# Designing a minibinder for a Geodia barretti ASPIC/UnbV domain-containing protein

A proline in a loop between two strands marks the site on this target, an ASPIC/UnbV domain-containing protein from Geodia barretti.

Target sequence: MGPVFVWMNGGGENHWVTLVLKGRMGVDGTGSNADAVGARVHLNAGGRTQVQEVRAGSSYLSMDSIALEFGIGTAVMVDEIEVRWPSGRIQVIEDVPADQVVAIEEPGS

Starting binder: NIYIYILPRNGKLPIPVRLDGGASTYEERKKAYTEQLERLKKVDPEMYEINKRIIEAVLERMRRREERRARRQ

Modelled complex:
Amino acid sequence: MGPVFVWMNGGGENHWVTLVLKGRMGVDGTGSNADAVGARVHLNAGGRTQVQEVRAGSSYLSMDSIALEFGIGTAVMVDEIEVRWPSGRIQVIEDVPADQVVAIEEPGS
Amino acid sequence: NIYIYILPRNGKLPIPVRLDGGASTYEERKKAYTEQLERLKKVDPEMYEINKRIIEAVLERMRRREERRARRQ
């Protein structure tokens, strides 16, 4: 059993996607905080909608970002990701292949 | 910007693909993935085969959707 078994929990016969969100605070003084704490994500895949929120306290130790992990079963793609940024901005990404890490930056002003 | 990272299983670095403007069309998305898949093939051929099939399925769905919309116009 190897130490890098994380995606193996979802990666063998089951698919996944991981989202990393970065807010625009500090760039132009507007927008969401850099770690996107409070962002709410609706992810549609395989005929199901999953909802997760970015919460402080469980981020990467070596990075300034918090990852949201979604298991999507046998679906090979995500149909839609809707990001509701803490700033109130709504961002939609479509047609995302499974088994990928997706880094999403809040759009600038 | 939106970056999608393909993760080799052999401990090699993630292989990024940048989606300029979201790369919402078939041609934009195909262009973004072409170089990345070739790099993956050299680094981790097993993950290349898996990811290639998934990415091609996504691209084919995008292509068919564009064809349906064009017929309505």
């Amino acid at each position: 059993m190897g130490p890098v078994f994380v995606w193996m929990n979802g990666g063998g016969e089951n698919h996944w996607v991981t989202l990393v969100l970065k807010g625009r605070m500090g760039v132009d003084g507007t927008g969401s905080n850099a770690d996107a704490v409070g962002a709410r994500v609706h992810l549609n895949a395989g005929g199901r909608t999953q909802v997760q929120e970015v919460r402080a306290g469980s981020s990467y130790l070596s990075m300034d970002s918090i990852a949201l992990e979604f298991g999507i079963g046998t679906a090979v793609m995500v149909d839609e990701i809707e990001v509701r940024w803490p700033s109130g901005r709504i961002q939609v990404i479509e047609d995302v292949p499974a088994d990928q890490v997706v880094a999403i930056e809040e759009p600038g002003s | 910007n939106i970056y999608i990272y393909i993760l080799p299983r052999n401990g090699k670095l993630p292989i990024p693909v940048r989606l300029d403007g979201g790369a919402s069309t078939y041609e934009e998305r195909k262009k973004a993935y072409t170089e990345q898949l070739e790099r993956l093939k050299k680094v981790d051929p097993e993950m290349y085969e898996i990811n290639k099939r998934i990415i091609e399925a996504v691209l084919e769905r995008m292509r068919r959707r564009e064809e349906r919309r064009a017929r309505r116009q």

That proline, target P97, lies against binder Y33 on helix 1 and I54, I55 and V58 on helix 2. The binder's strand 1 pairs with the backbone of target V101, A103 and E105, while binder R29, R61 and R65 surround target D95.

All structures and binding outcomes here are computed, not measured. Each variant modifies the working design, the best so far.

## Variant 1

What does R9->K/R29->L/I54->F do to the starting binder?

Result: Predicted affinity is far lower, and no reliable pose emerges. Leucine cannot reproduce R29's hydrogen bonds to the backbone of target E94 and D95, and phenylalanine may crowd target P97.

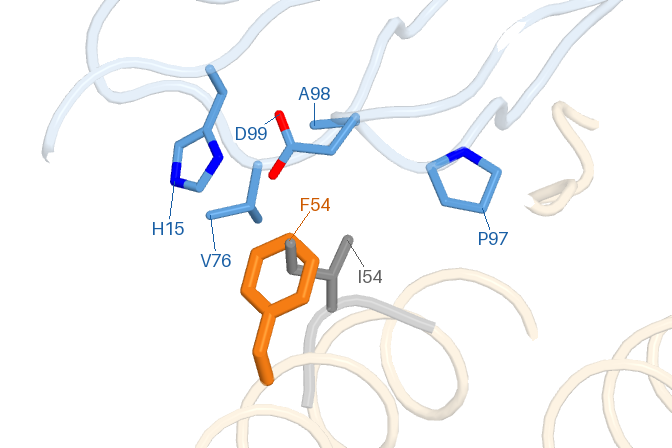
I54->F overlaid on the earlier pose near target V76 and P97, with the old side chain gray, the new orange and target residues blue. In every panel, a dashed line is a polar contact in that particular model; a bond that most other predictions lack is treated as absent in the text.

## Variant 2

How does Y5->I/Y33->W/R61->I fare?

Result: It ranks far lower, with its placement uncertain. Isoleucine cannot form R61's salt bridges to target D79 and D95, and tryptophan may be too bulky beside target P97.

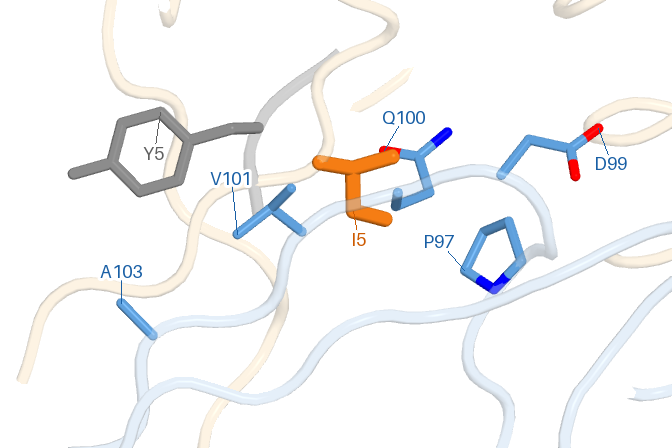
Y5->I overlaid on the earlier pose near target V101 and A103.

## Variant 3

What follows from L7->F/R29->H/V58->W?

Result: The variant underperforms badly in silico and has no dependable pose. V58 fits against target M77, D95 and P97, where tryptophan plausibly lacks room.

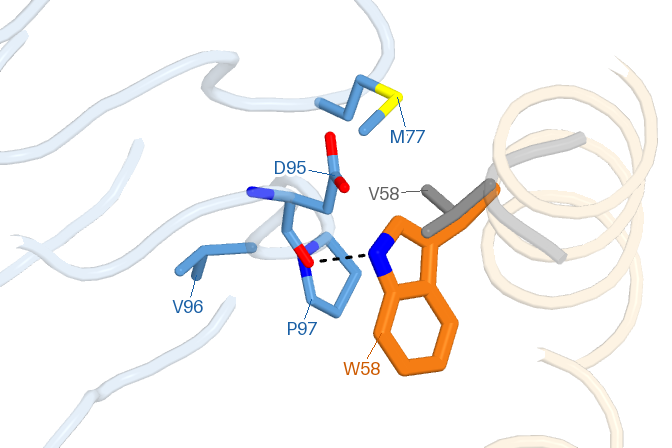
V58->W beside target M77, D95 and P97.

## Variant 4

Where does I6->P/L7->I/R29->Q rank?

Result: Far lower, without a convincing complex. I6 only grazes target Q100, but proline lacks a backbone NH and could distort the pairing strand.

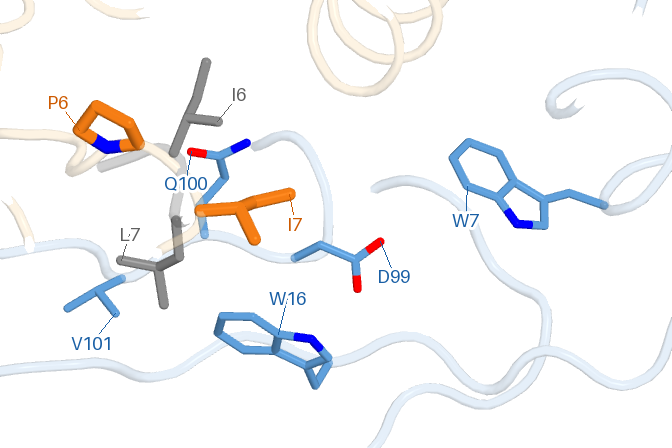
L7->I/I6->P near target W16, Q100 and V101.

## Variant 5

Does Y5->F/L7->P/R18->K help or hurt?

Result: It is expected to reduce affinity sharply. F5 keeps its contacts with target V101, but loop residue 7 leaves that valine for target W16 and D99. R29 also stops resting against target D95, and new salt bridges to target E94 apparently fail to compensate.

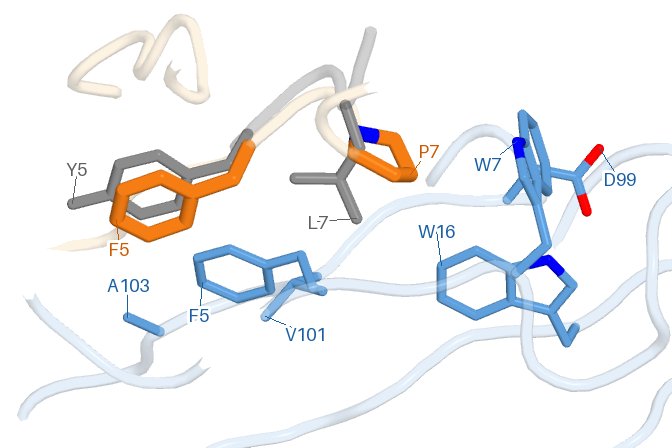
Y5->F/L7->P near target W16, D99 and V101.

## Variant 6

What about Y5->W/R29->M/I54->V?

Result: It scores far below the working design, with no trustworthy pose. Methionine lacks R29's hydrogen-bond donors, and the shorter valine may cover target P97 less well.

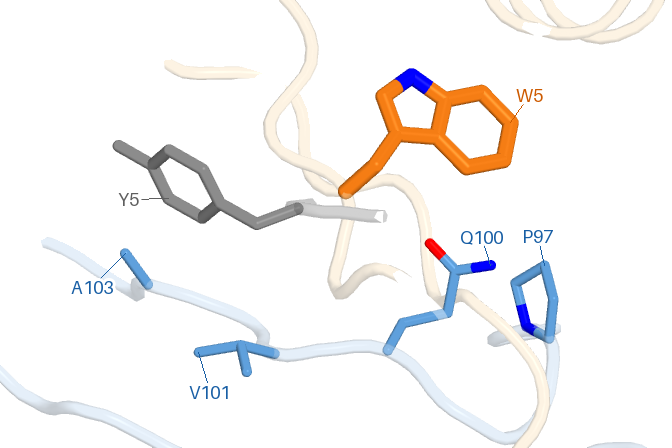
Y5->W overlaid on the earlier pose near target Q100 and V101.

## Variant 7

How does the binder respond to I2->Y/I6->R/R9->K?

Result: Predicted affinity is much lower, and the docking is unresolved. Replacing two strand-favoring isoleucines may unsettle strand 1, including I2's nonpolar contact with target I93.

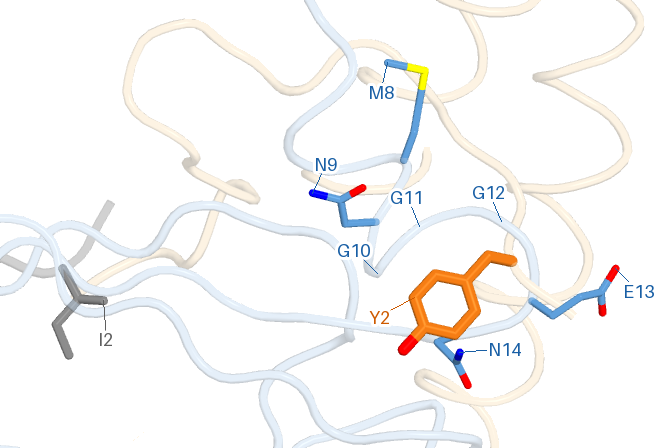
I2->Y overlaid on the earlier pose, with target M8 through N14.

## Variant 8

What happens with I4->L/Y5->F/L7->P?

Result: It ranks lower. Residue 4 trades target Q100 for P97 while staying against target V102. As in variant 5, residue 7 leaves target V101 and R29 loses its packing against target D95, casting suspicion on the shared substitutions.

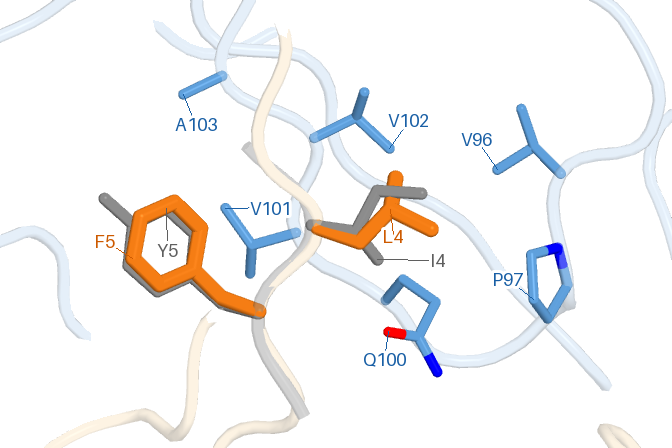
I4->L/Y5->F near target P97, V101 and V102.

## Variant 9

How does I4->L/Y33->F/M62->I compare?

Result: It ranks higher and becomes the working design. L4, F33 and I62 preserve contacts with target V102, P97 and D95, respectively, while Q36 and the Y5 backbone gain hydrogen bonds to target Q100. These conservative changes may seat the binder better, though none can be credited alone.

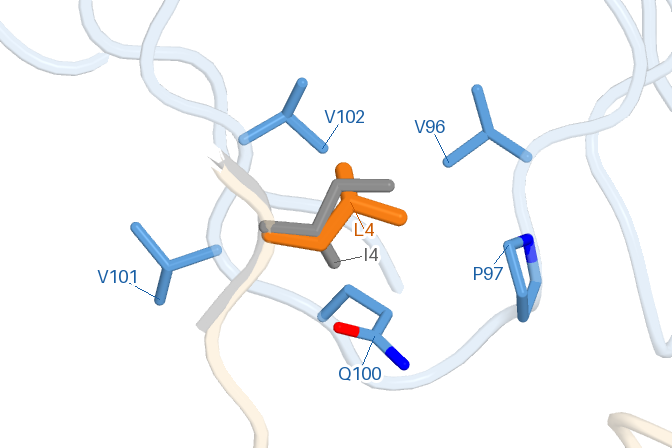
I4->L near target V96, Q100 and V102.

## Variant 10

What is the effect of I6->T/V58->I/R65->Y?

Result: Predicted affinity is far lower, and no clear binding mode appears. Tyrosine removes the charge that pairs R65 with target D95, and even isoleucine may overfill V58's space.

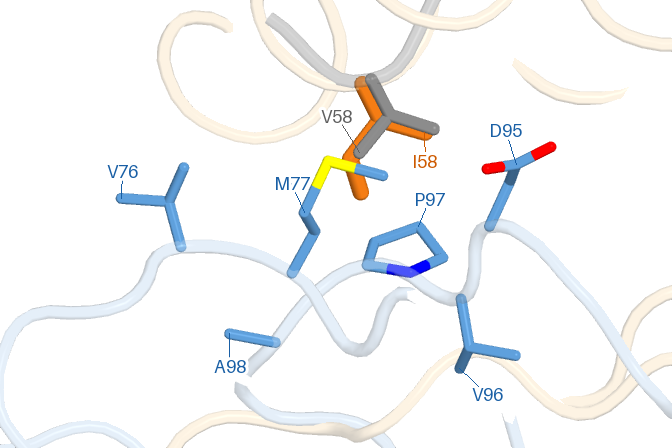
V58->I overlaid on the earlier pose near target M77, D95 and P97.

## Variant 11

Where does Y5->F/I6->V/N51->R land?

Result: It ranks about the same and is not kept. From helix 2, R51 gains hydrogen bonds to target Q100 and the target A98 backbone. Q36 and residue 5 lose theirs to target Q100, so gains and losses may cancel.

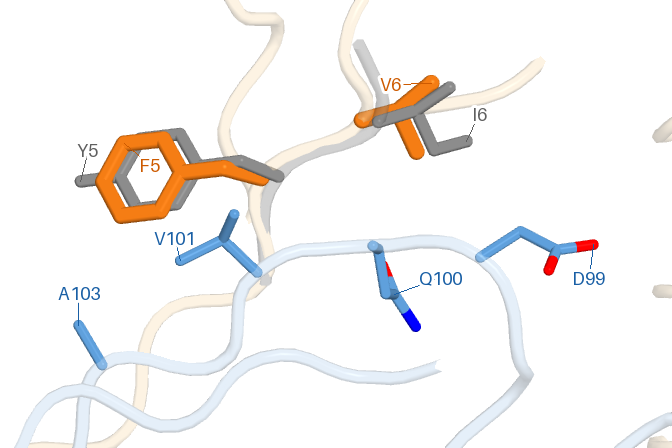
Y5->F/I6->V near target Q100, V101 and A103.

## Variant 12

What comes of R29->W/V58->L/R65->I?

Result: It underperforms heavily in silico and cannot be placed reliably. Two arginines serving target E94 and D95 become hydrophobic residues, probably a poor match for this acidic patch.

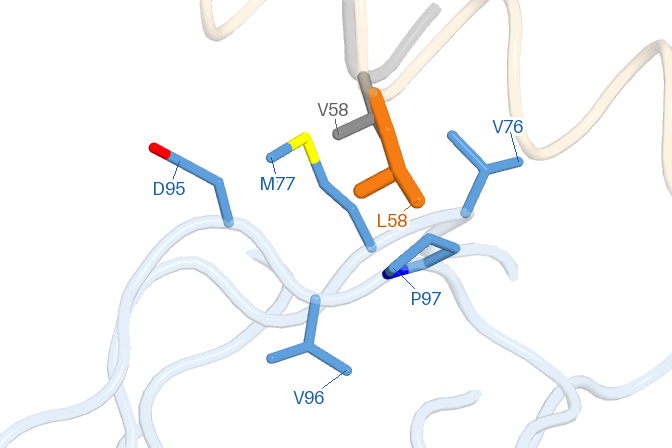
V58->L overlaid on the earlier pose near target M77 and P97.

## Variant 13

Which way does Y5->L/L13->P/N51->Q move the prediction?

Result: It is expected to enhance affinity, and all three substitutions carry forward. L5 retains backbone pairing and nonpolar contact with target V101, so a ring seems unnecessary. P13 has no lasting target contact and Q51 only brushes the surface, leaving the gain unexplained.

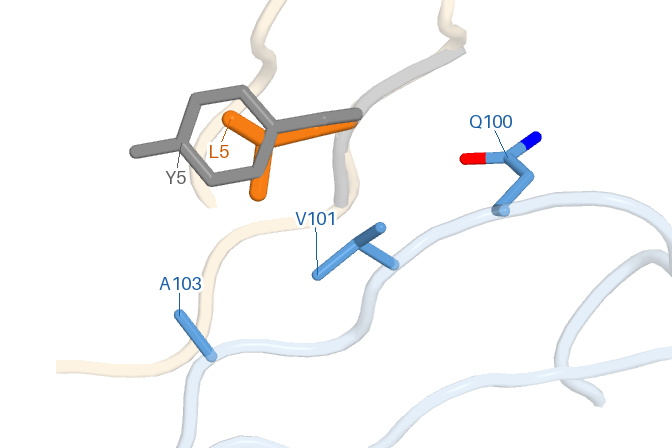
Y5->L near target Q100, V101 and A103.

## Variant 14

How does L4->E/I6->V/R61->W perform?

Result: It scores far below the working design, with its pose in doubt. Glutamate would put a charge against nonpolar target V102, while tryptophan cannot keep R61's salt bridge to target D79.

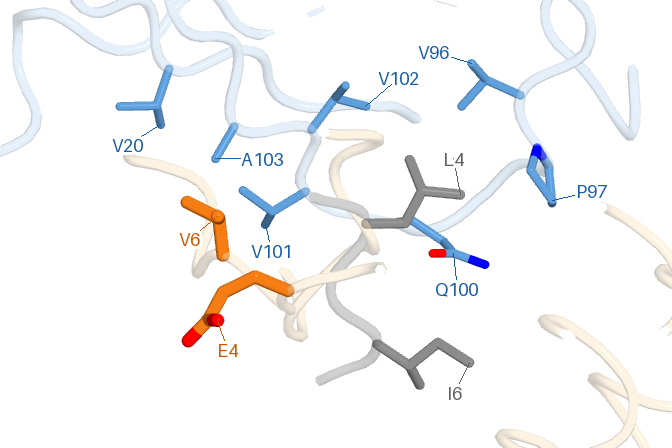
L4->E/I6->V overlaid on the earlier pose near target V96, Q100 and V102.

## Variant 15

What does A23->G/R29->Y/R65->K bring?

Result: Predicted affinity is much lower. Y29 still bonds to the target E94 backbone, and K65 forms salt bridges with target E94 and D95. However, hydrogen bonds from G22 to target E94 and Q36 to target Q100 disappear. An extra glycine may loosen the binder's loop.

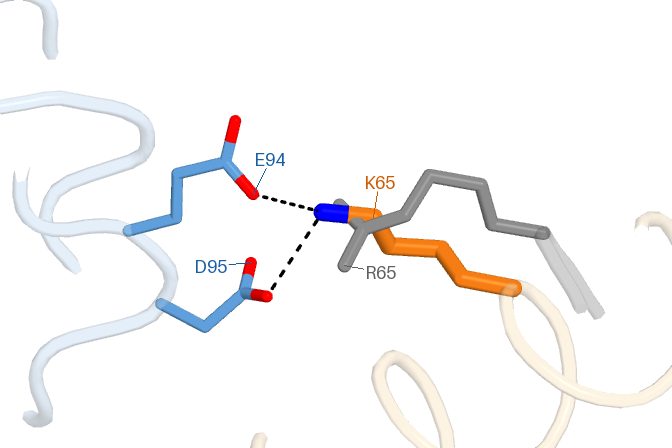
R65->K beside target E94 and D95.

## Variant 16

Does N1->Y/L5->Y/R61->P change the ranking?

Result: It ranks lower. Both tyrosines maintain the strand pairing, but P61 loses the salt bridge to target D79 and scarcely reaches target M77. Proline may also disturb helix 2, and Q36's bond to target Q100 is gone.

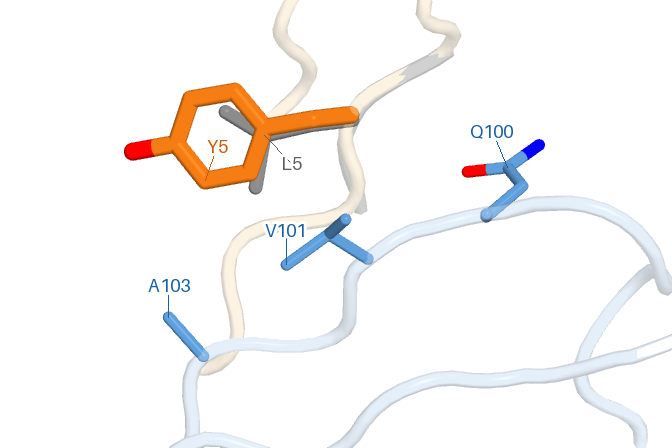
L5->Y near target Q100, V101 and A103.

## Variant 17

What should we expect from F33->R/I54->M/R65->M?

Result: It ranks far lower, and no settled pose is found. Arginine brings charge to where F33's ring meets target P97, while methionine forfeits the salt bridge to target D95. Either could contribute.

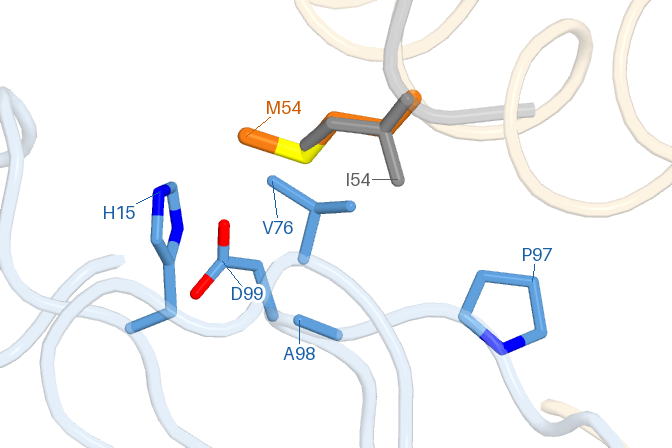
I54->M near target H15, V76 and P97.

## Variant 18

How does I15->V/K31->R/K52->R, spanning strand 2 and both helices, turn out?

Result: It outperforms the working design in silico and replaces it. None of these positions steadily touches the target, before or after. Elsewhere, S24 settles against target E94, the L5 backbone bonds to target Q100, and R29 bonds to the target D95 backbone, suggesting an indirect effect through the fold.

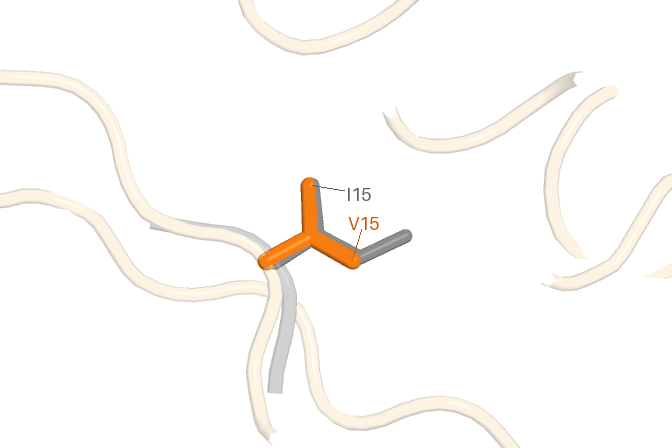
I15->V, with no target residue close enough to draw.

## Variant 19

What difference does Y3->L/Q36->H/I62->V make?

Result: Predicted affinity is far lower. L3 still pairs with target A103 and V62 still touches target D95, but H36 loses the hydrogen bond to target Q100, perhaps lacking glutamine's flexible reach. L5's bond to that residue and L4's contact with target V96 also vanish, and a new bond from Q51 to target Q100 seems insufficient.

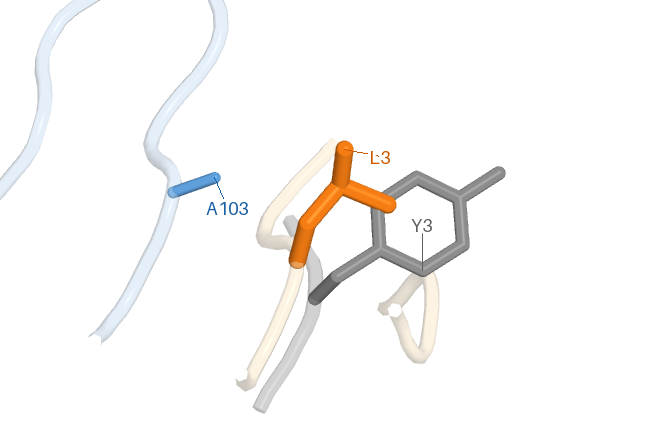
Y3->L beside target A103.

## What the target wants

The best design is variant 18, which ranks far above the start and combines I4->L/Y33->F/M62->I, Y5->L/L13->P/N51->Q and I15->V/K31->R/K52->R.

Final binder: NIYLLILPRNGKPPVPVRLDGGASTYEERKRAFTEQLERLKKVDPEMYEIQRRIIEAVLERIRRREERRARRQ

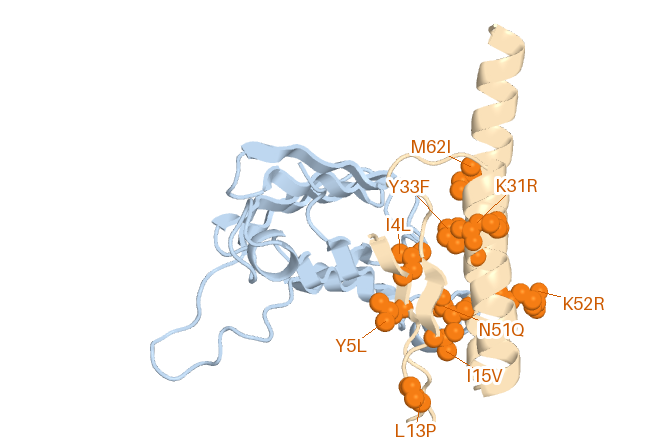
The final complex, with the target pale blue, the binder pale orange and side chains that differ from the start as orange spheres.

Because substitutions come in groups, preferences at single positions remain inferences. The predictions favor an intact strand whose residues 1, 3 and 5 pair with target E105, A103 and V101. Aliphatic side chains support it: I2 against target I93, L4 against target V96 and V102, and L5 and L7 against target V101.

They also favor a snug hydrophobic cover of F33, I55 and V58 over target P97, with I54 beside target H15 and V76. Polar contacts complete the interface: Q36 to target Q100, the G22 to S24 loop and R29 to target E94 and D95, and salt bridges from R61 and R65 to target D79 and D95, respectively.

Every variant replacing R29, I54, V58, R61 or R65 ranks lower. The predictions therefore favor keeping these residues, and avoiding charge at positions 4 and 33, extra bulk at 58, and proline at 6, 7 or 61.